The surface this binder covers is a patchwork of helices and loops on a dihydrofolate reductase family protein from Alphaproteobacteria. One stretch is rich in glutamates, while another presents aromatic and aliphatic side chains.

Target sequence: MAEPPQTAPRIRGYIAASLDGFIATPDGGVEWLAPYQEVEAGYGAFIAEIGTVVLGRTTFEQAMGFGIGWPYPGKRGIVVTSRPLHDPPEDVAAWNGGIPGLAGALRRGGQDGAWAGDAWIVGGAGLQQAFMDIGAIDRLDLFIVPELLGEGIPLFPRSARRHRLRLEGTAALPMGMVRLTYGPVPD

The starting design is a 92-residue minibinder: MGFEEVLEMLKKRYARFLGMFVGAGDDYELHKRELKNIIRVALEYGSEEEARRIFEEIHKEFPKPRHFRGMTVRELFDFVLKEVEEEERRRR

The binder's first two helices and the loop between them meet a hydrophobic patch formed by target Phe66, Ile68, Pro71 and Tyr72. The first helix and that loop also follow the target's acidic stretch from Glu31 to Glu40, joined there by a later loop. All structures here are predicted, and every effect on binding is computed from them rather than measured.

The first trial pairs A15E with F62V, and if both were made, binding would probably be compromised. On helix 1, binder Glu15 keeps the alanine's contact with target Glu31 and adds target Ala34, while the loop valine loses the phenylalanine's hold on Ala34, and the binder shifts. Either neighbouring negative charges or lost packing could be responsible, and the starting design remains the current lead.

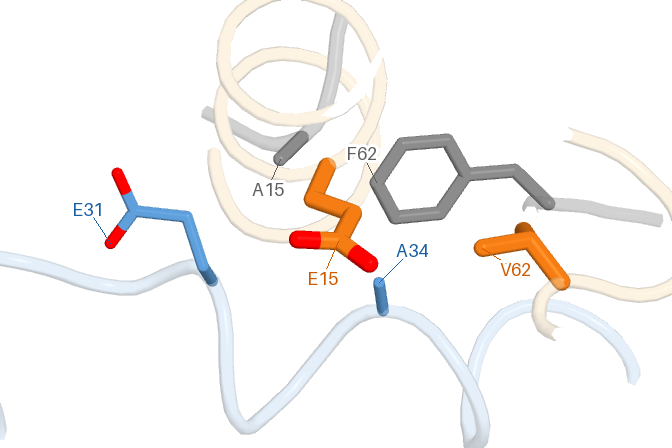
A15E and F62V beside target Glu31 and Ala34, with old side chains in gray, new ones in orange and target residues in blue. Dashes in these pictures mark polar contacts in a single prediction; only those that persist from model to model count as bonds in the text.

Predicted affinity for the G23S variant stays about the same. In the binder's first loop, Gly23 makes a backbone hydrogen bond with target Ala41, whereas serine gives this up and only grazes target Tyr43. Contacts along helix 1 also rearrange, perhaps compensating, and the substitution is not kept.

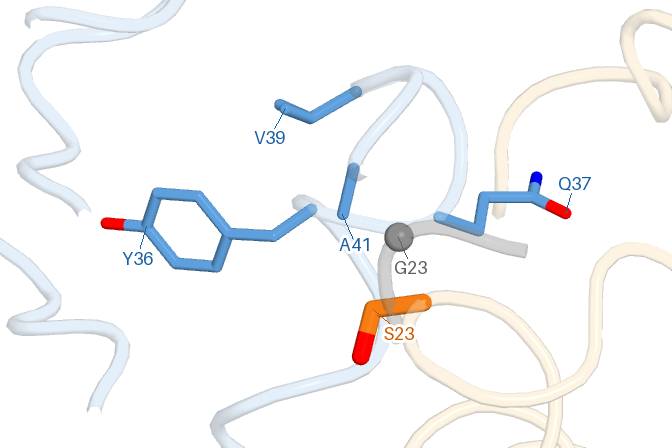
G23S with target Tyr36, Gln37, Val39 and Ala41.

In the G25A variant, the modelled interaction is strengthened, making it the current lead. Local contacts do not explain this, since the loop residue trades a backbone hydrogen bond with target Gln37 for a light touch. Alanine may restrict the loop's flexibility. Elsewhere, binder Arg16 gains a salt bridge to target Glu31 and binder Phe17 meets target Phe66, although other helix 1 contacts are lost.

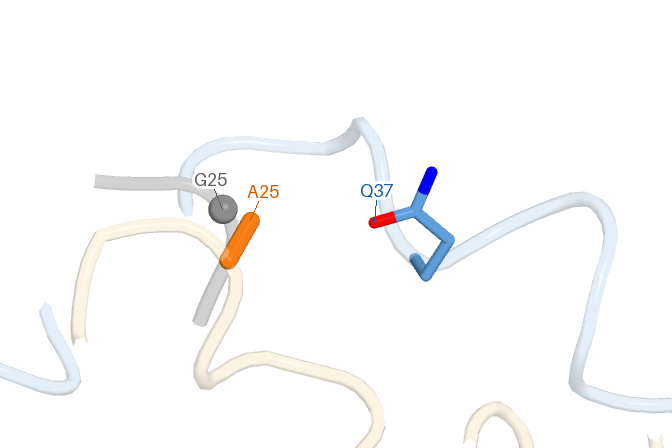
G25A next to target Gln37.

With F62W, the binder may well hold the target just as before, by prediction. Tryptophan rests against target Ala34 as phenylalanine does, so the larger ring seems to find nothing more to cover. The binder keeps Phe62.

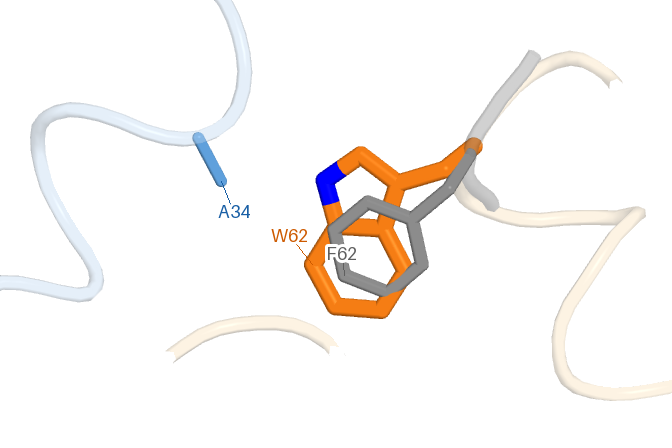
F62W beside target Ala34.

If R69F were made, binding would be expected to suffer. Arg69, in the binder's later loop, lies against target Glu38 and forms a salt bridge with it, while phenylalanine hardly reaches that residue. A neutral ring is presumably a poor replacement for the charge pair, so arginine stays.

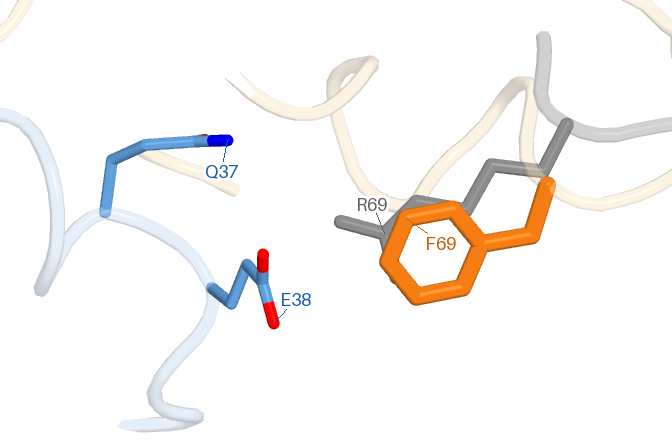
R69F with target Gln37 and Glu38.

Predicted affinity for the variant combining F17D and F21K goes down sharply. In the current lead, binder Phe17 on helix 1 covers target Phe66 and Ile68, and binder Phe21 in the following loop covers target Phe66, Pro71 and Tyr72. With both replaced, the binder cannot be placed reliably at all. Burying charges against this patch is probably too costly, though the trial cannot divide the blame, and both are dropped.

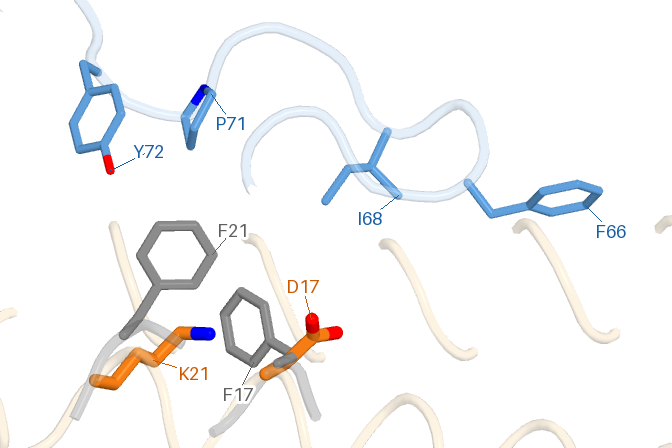
F17D and F21K with target Phe66, Ile68, Pro71 and Tyr72.

In the R66Y variant, the computed interaction is preserved. Binder Arg66, also in the later loop, forms a salt bridge with target Glu40 and a hydrogen bond to the backbone of target Glu38, whereas tyrosine merely brushes Glu40. This charge pair appears more dispensable than that of binder Arg69, but the current lead is unchanged.

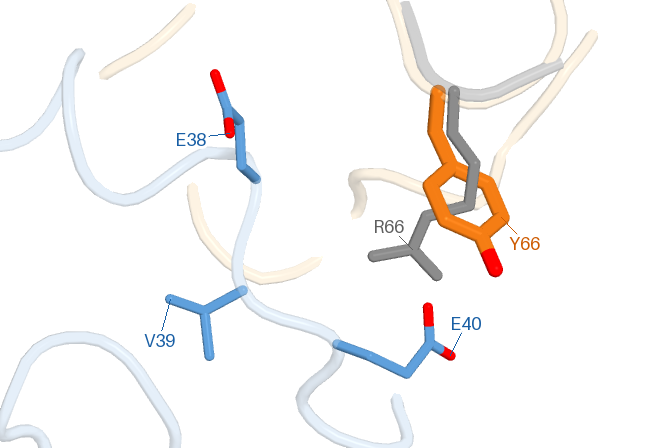
R66Y alongside target Glu38, Val39 and Glu40.

With D27S, the binder is predicted to bind less avidly. Its loop residue Asp27 only skims target Tyr43, and serine has no lasting contact. The cost may be indirect, since binder Arg16 loses its salt bridge, and binder Met20 and Val22 leave target Ala63 and Tyr36, respectively. The aspartate, which perhaps helps shape the loop, is retained.

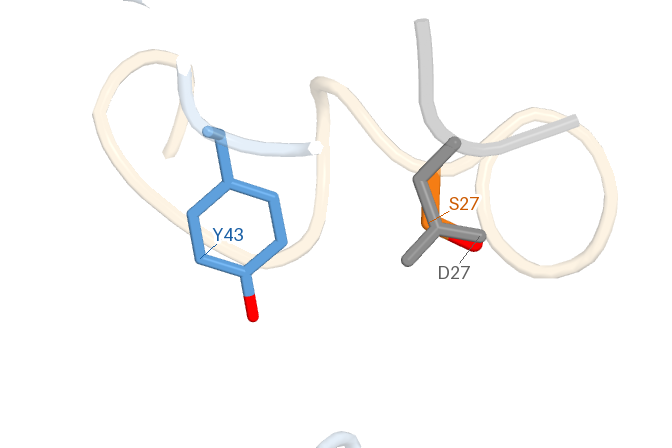
D27S near target Tyr43.

If R13K and E34D were made together, predicted binding would be essentially untouched. On helix 1, lysine keeps the arginine's hydrogen bond to the backbone of target Phe66 and adds packing there. On helix 2, the shorter aspartate largely loses the glutamate's contact with target Ile68. Gains and losses may cancel, and neither substitution is carried forward.

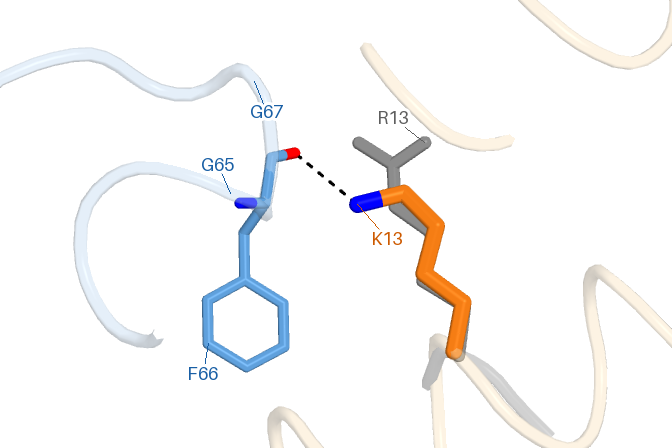
R13K with target Gly65, Phe66 and Gly67.

Predicted affinity for the M20F variant goes up. At the end of binder helix 1, methionine contacts target Ala63 and Phe66, and phenylalanine keeps both while extending to target Thr59 and Gln62. The broad, rigid ring probably covers this helical face more fully. This design, which also carries G25A, becomes the current lead.

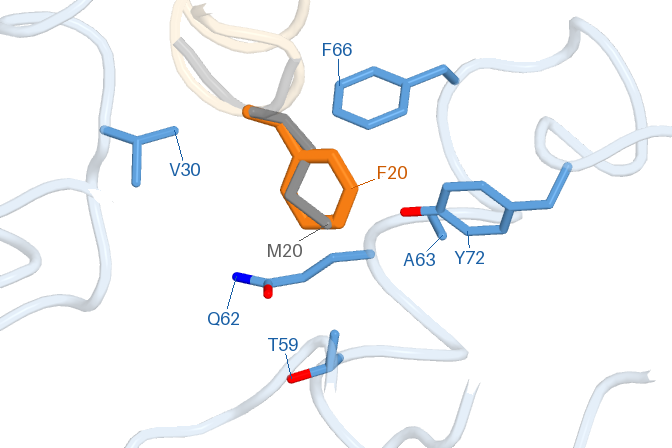
M20F among target Thr59, Gln62, Ala63 and Phe66.

In the F21V variant, the modelled interaction is greatly weakened. The binder's loop phenylalanine spans target Phe66, Pro71 and Tyr72, but valine makes no persistent contact. Being hydrophobic is apparently insufficient here without the ring's reach, so binder Phe21 stays.

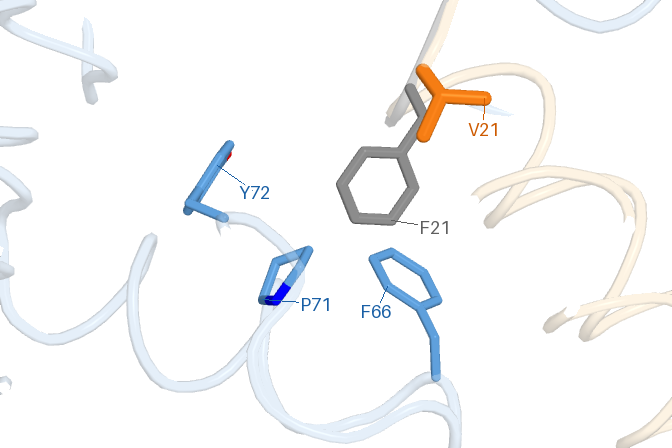
F21V with target Phe66, Pro71 and Tyr72.

With L30V and N37T, both on helix 2, the binder is expected to bind much as before. Valine settles against target Pro71 and Pro73, where leucine only grazes target Ile68 and Pro71. Threonine, however, loses the asparagine's hydrogen bond to the target Phe66 backbone and most of its contact with Ile68. The effects may offset each other, and neither substitution is adopted.

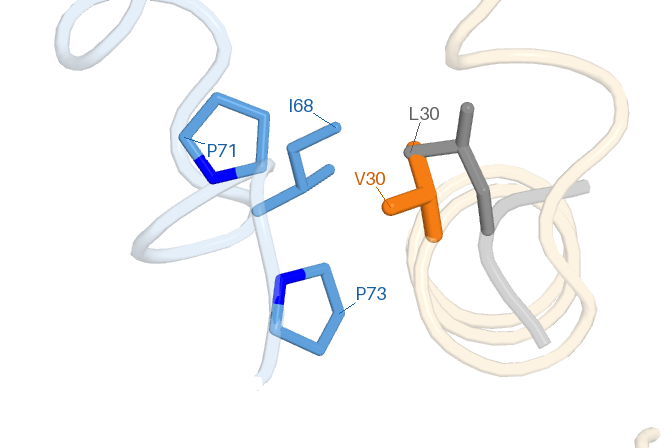
L30V near target Ile68, Pro71 and Pro73.

If G23F and E34M were made, modelled binding would be improved. Binder Gly23 by now makes only glancing contacts, whereas phenylalanine reaches the target's strand residues Tyr14, Ile15, Ala16 and Phe143, along with its Ala41 and Tyr43. On helix 2, methionine lies against target Ile68, which the glutamate scarcely touches in the current lead. The ring plausibly fills a hydrophobic recess that serine cannot reach, but neither substitution is tested alone. Both enter the current lead.

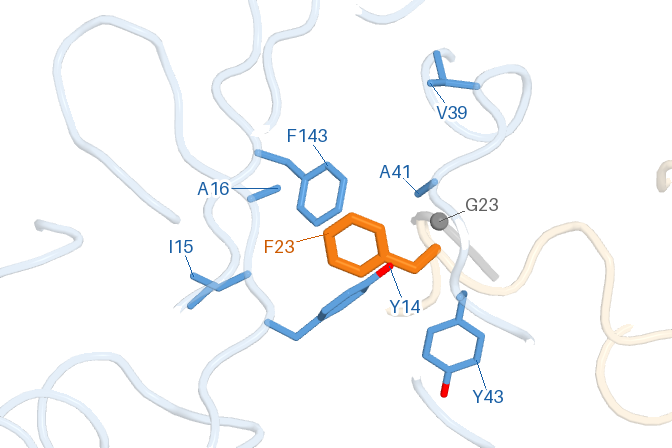
G23F among target Tyr14, Ile15, Ala16, Ala41, Tyr43 and Phe143.

Predicted affinity for the K12E variant is about unchanged. Lys12 on binder helix 1 has only marginal contact with target Glu31, and glutamate has none that lasts. The position seems too peripheral for charge reversal to matter, and lysine remains.

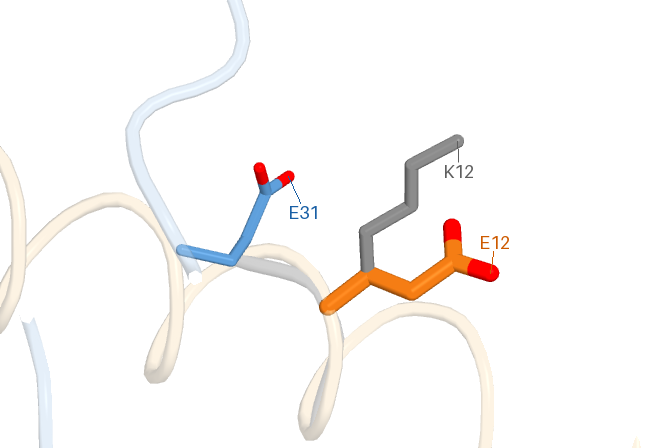
K12E near target Glu31.

In the variant with F17W and R33I, the computed interaction is severely weakened. Tryptophan on helix 1 still contacts target Phe66 and Ile68. Isoleucine on helix 2 also still meets Ile68, but cannot make the arginine's hydrogen bond to its backbone. That loss, crowding by the larger ring, or the renewed approach of binder Asp26 to target Glu40 might contribute, though the contacts do not fully explain so large a drop. Both substitutions are set aside.

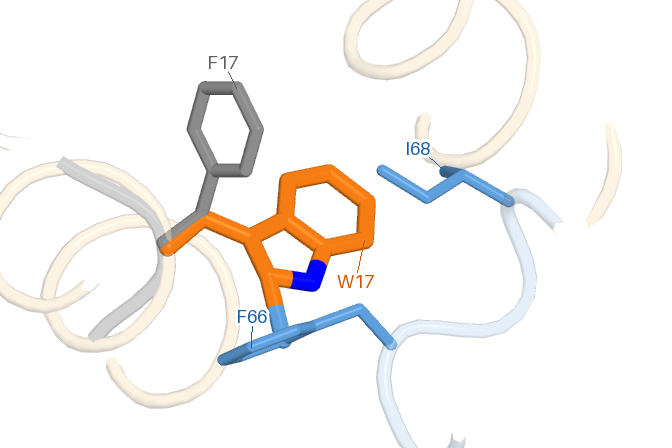
F17W beside target Phe66 and Ile68.

With A15N, the binder may well bind just as before, according to the prediction. Asparagine on helix 1 sits against target Glu31 as alanine does, with no new partner. The site seems to tolerate a somewhat larger neutral residue, and alanine is kept.

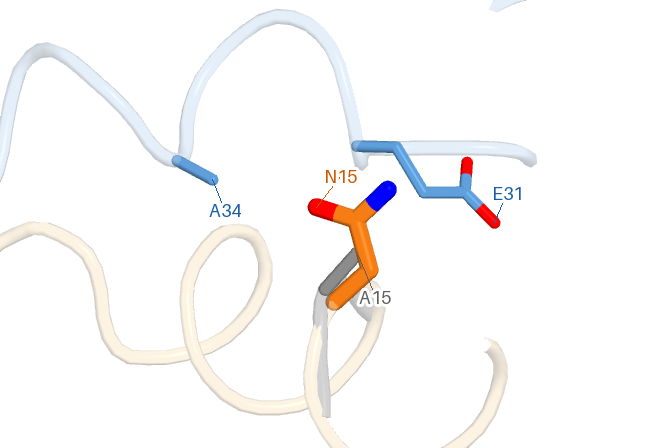
A15N with target Glu31 and Ala34.

The best design overall carries M20F, G23F, G25A and E34M, and is predicted to bind far better than the start, with a confidently modelled interface.

Final sequence: MGFEEVLEMLKKRYARFLGFFVFAADDYELHKRMLKNIIRVALEYGSEEEARRIFEEIHKEFPKPRHFRGMTVRELFDFVLKEVEEEERRRR

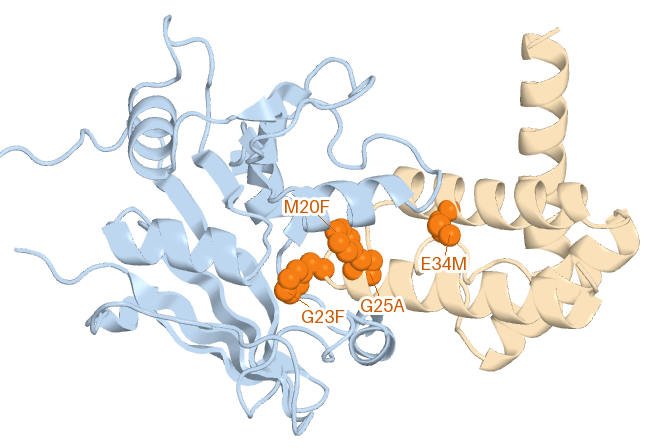
The whole final complex, with the target in pale blue, the binder in pale orange and the side chains that differ from the start as orange spheres.

Against this target, the predictions favor a cluster of aromatic side chains at the end of binder helix 1 and in the following loop. Binder Phe17 and Phe21 cover the patch around target Phe66, with the clearest evidence for Phe21, and binder Phe20 extends the coverage to target Thr59 and Gln62. Binder Phe23, reaching the target's strands, is favored together with binder Met34 against target Ile68. The binder's first loop also does better with alanine than glycine at 25, and with aspartate than serine at 27.

Around that core, the predictions favor keeping binder Arg69 paired with target Glu38, while binder positions 12 and 66 are more forgiving. They argue against shrinking binder Phe21, putting charges at both 17 and 21, or combining A15E with F62V or F17W with R33I. Extra bulk appears useful where it reaches additional target surface.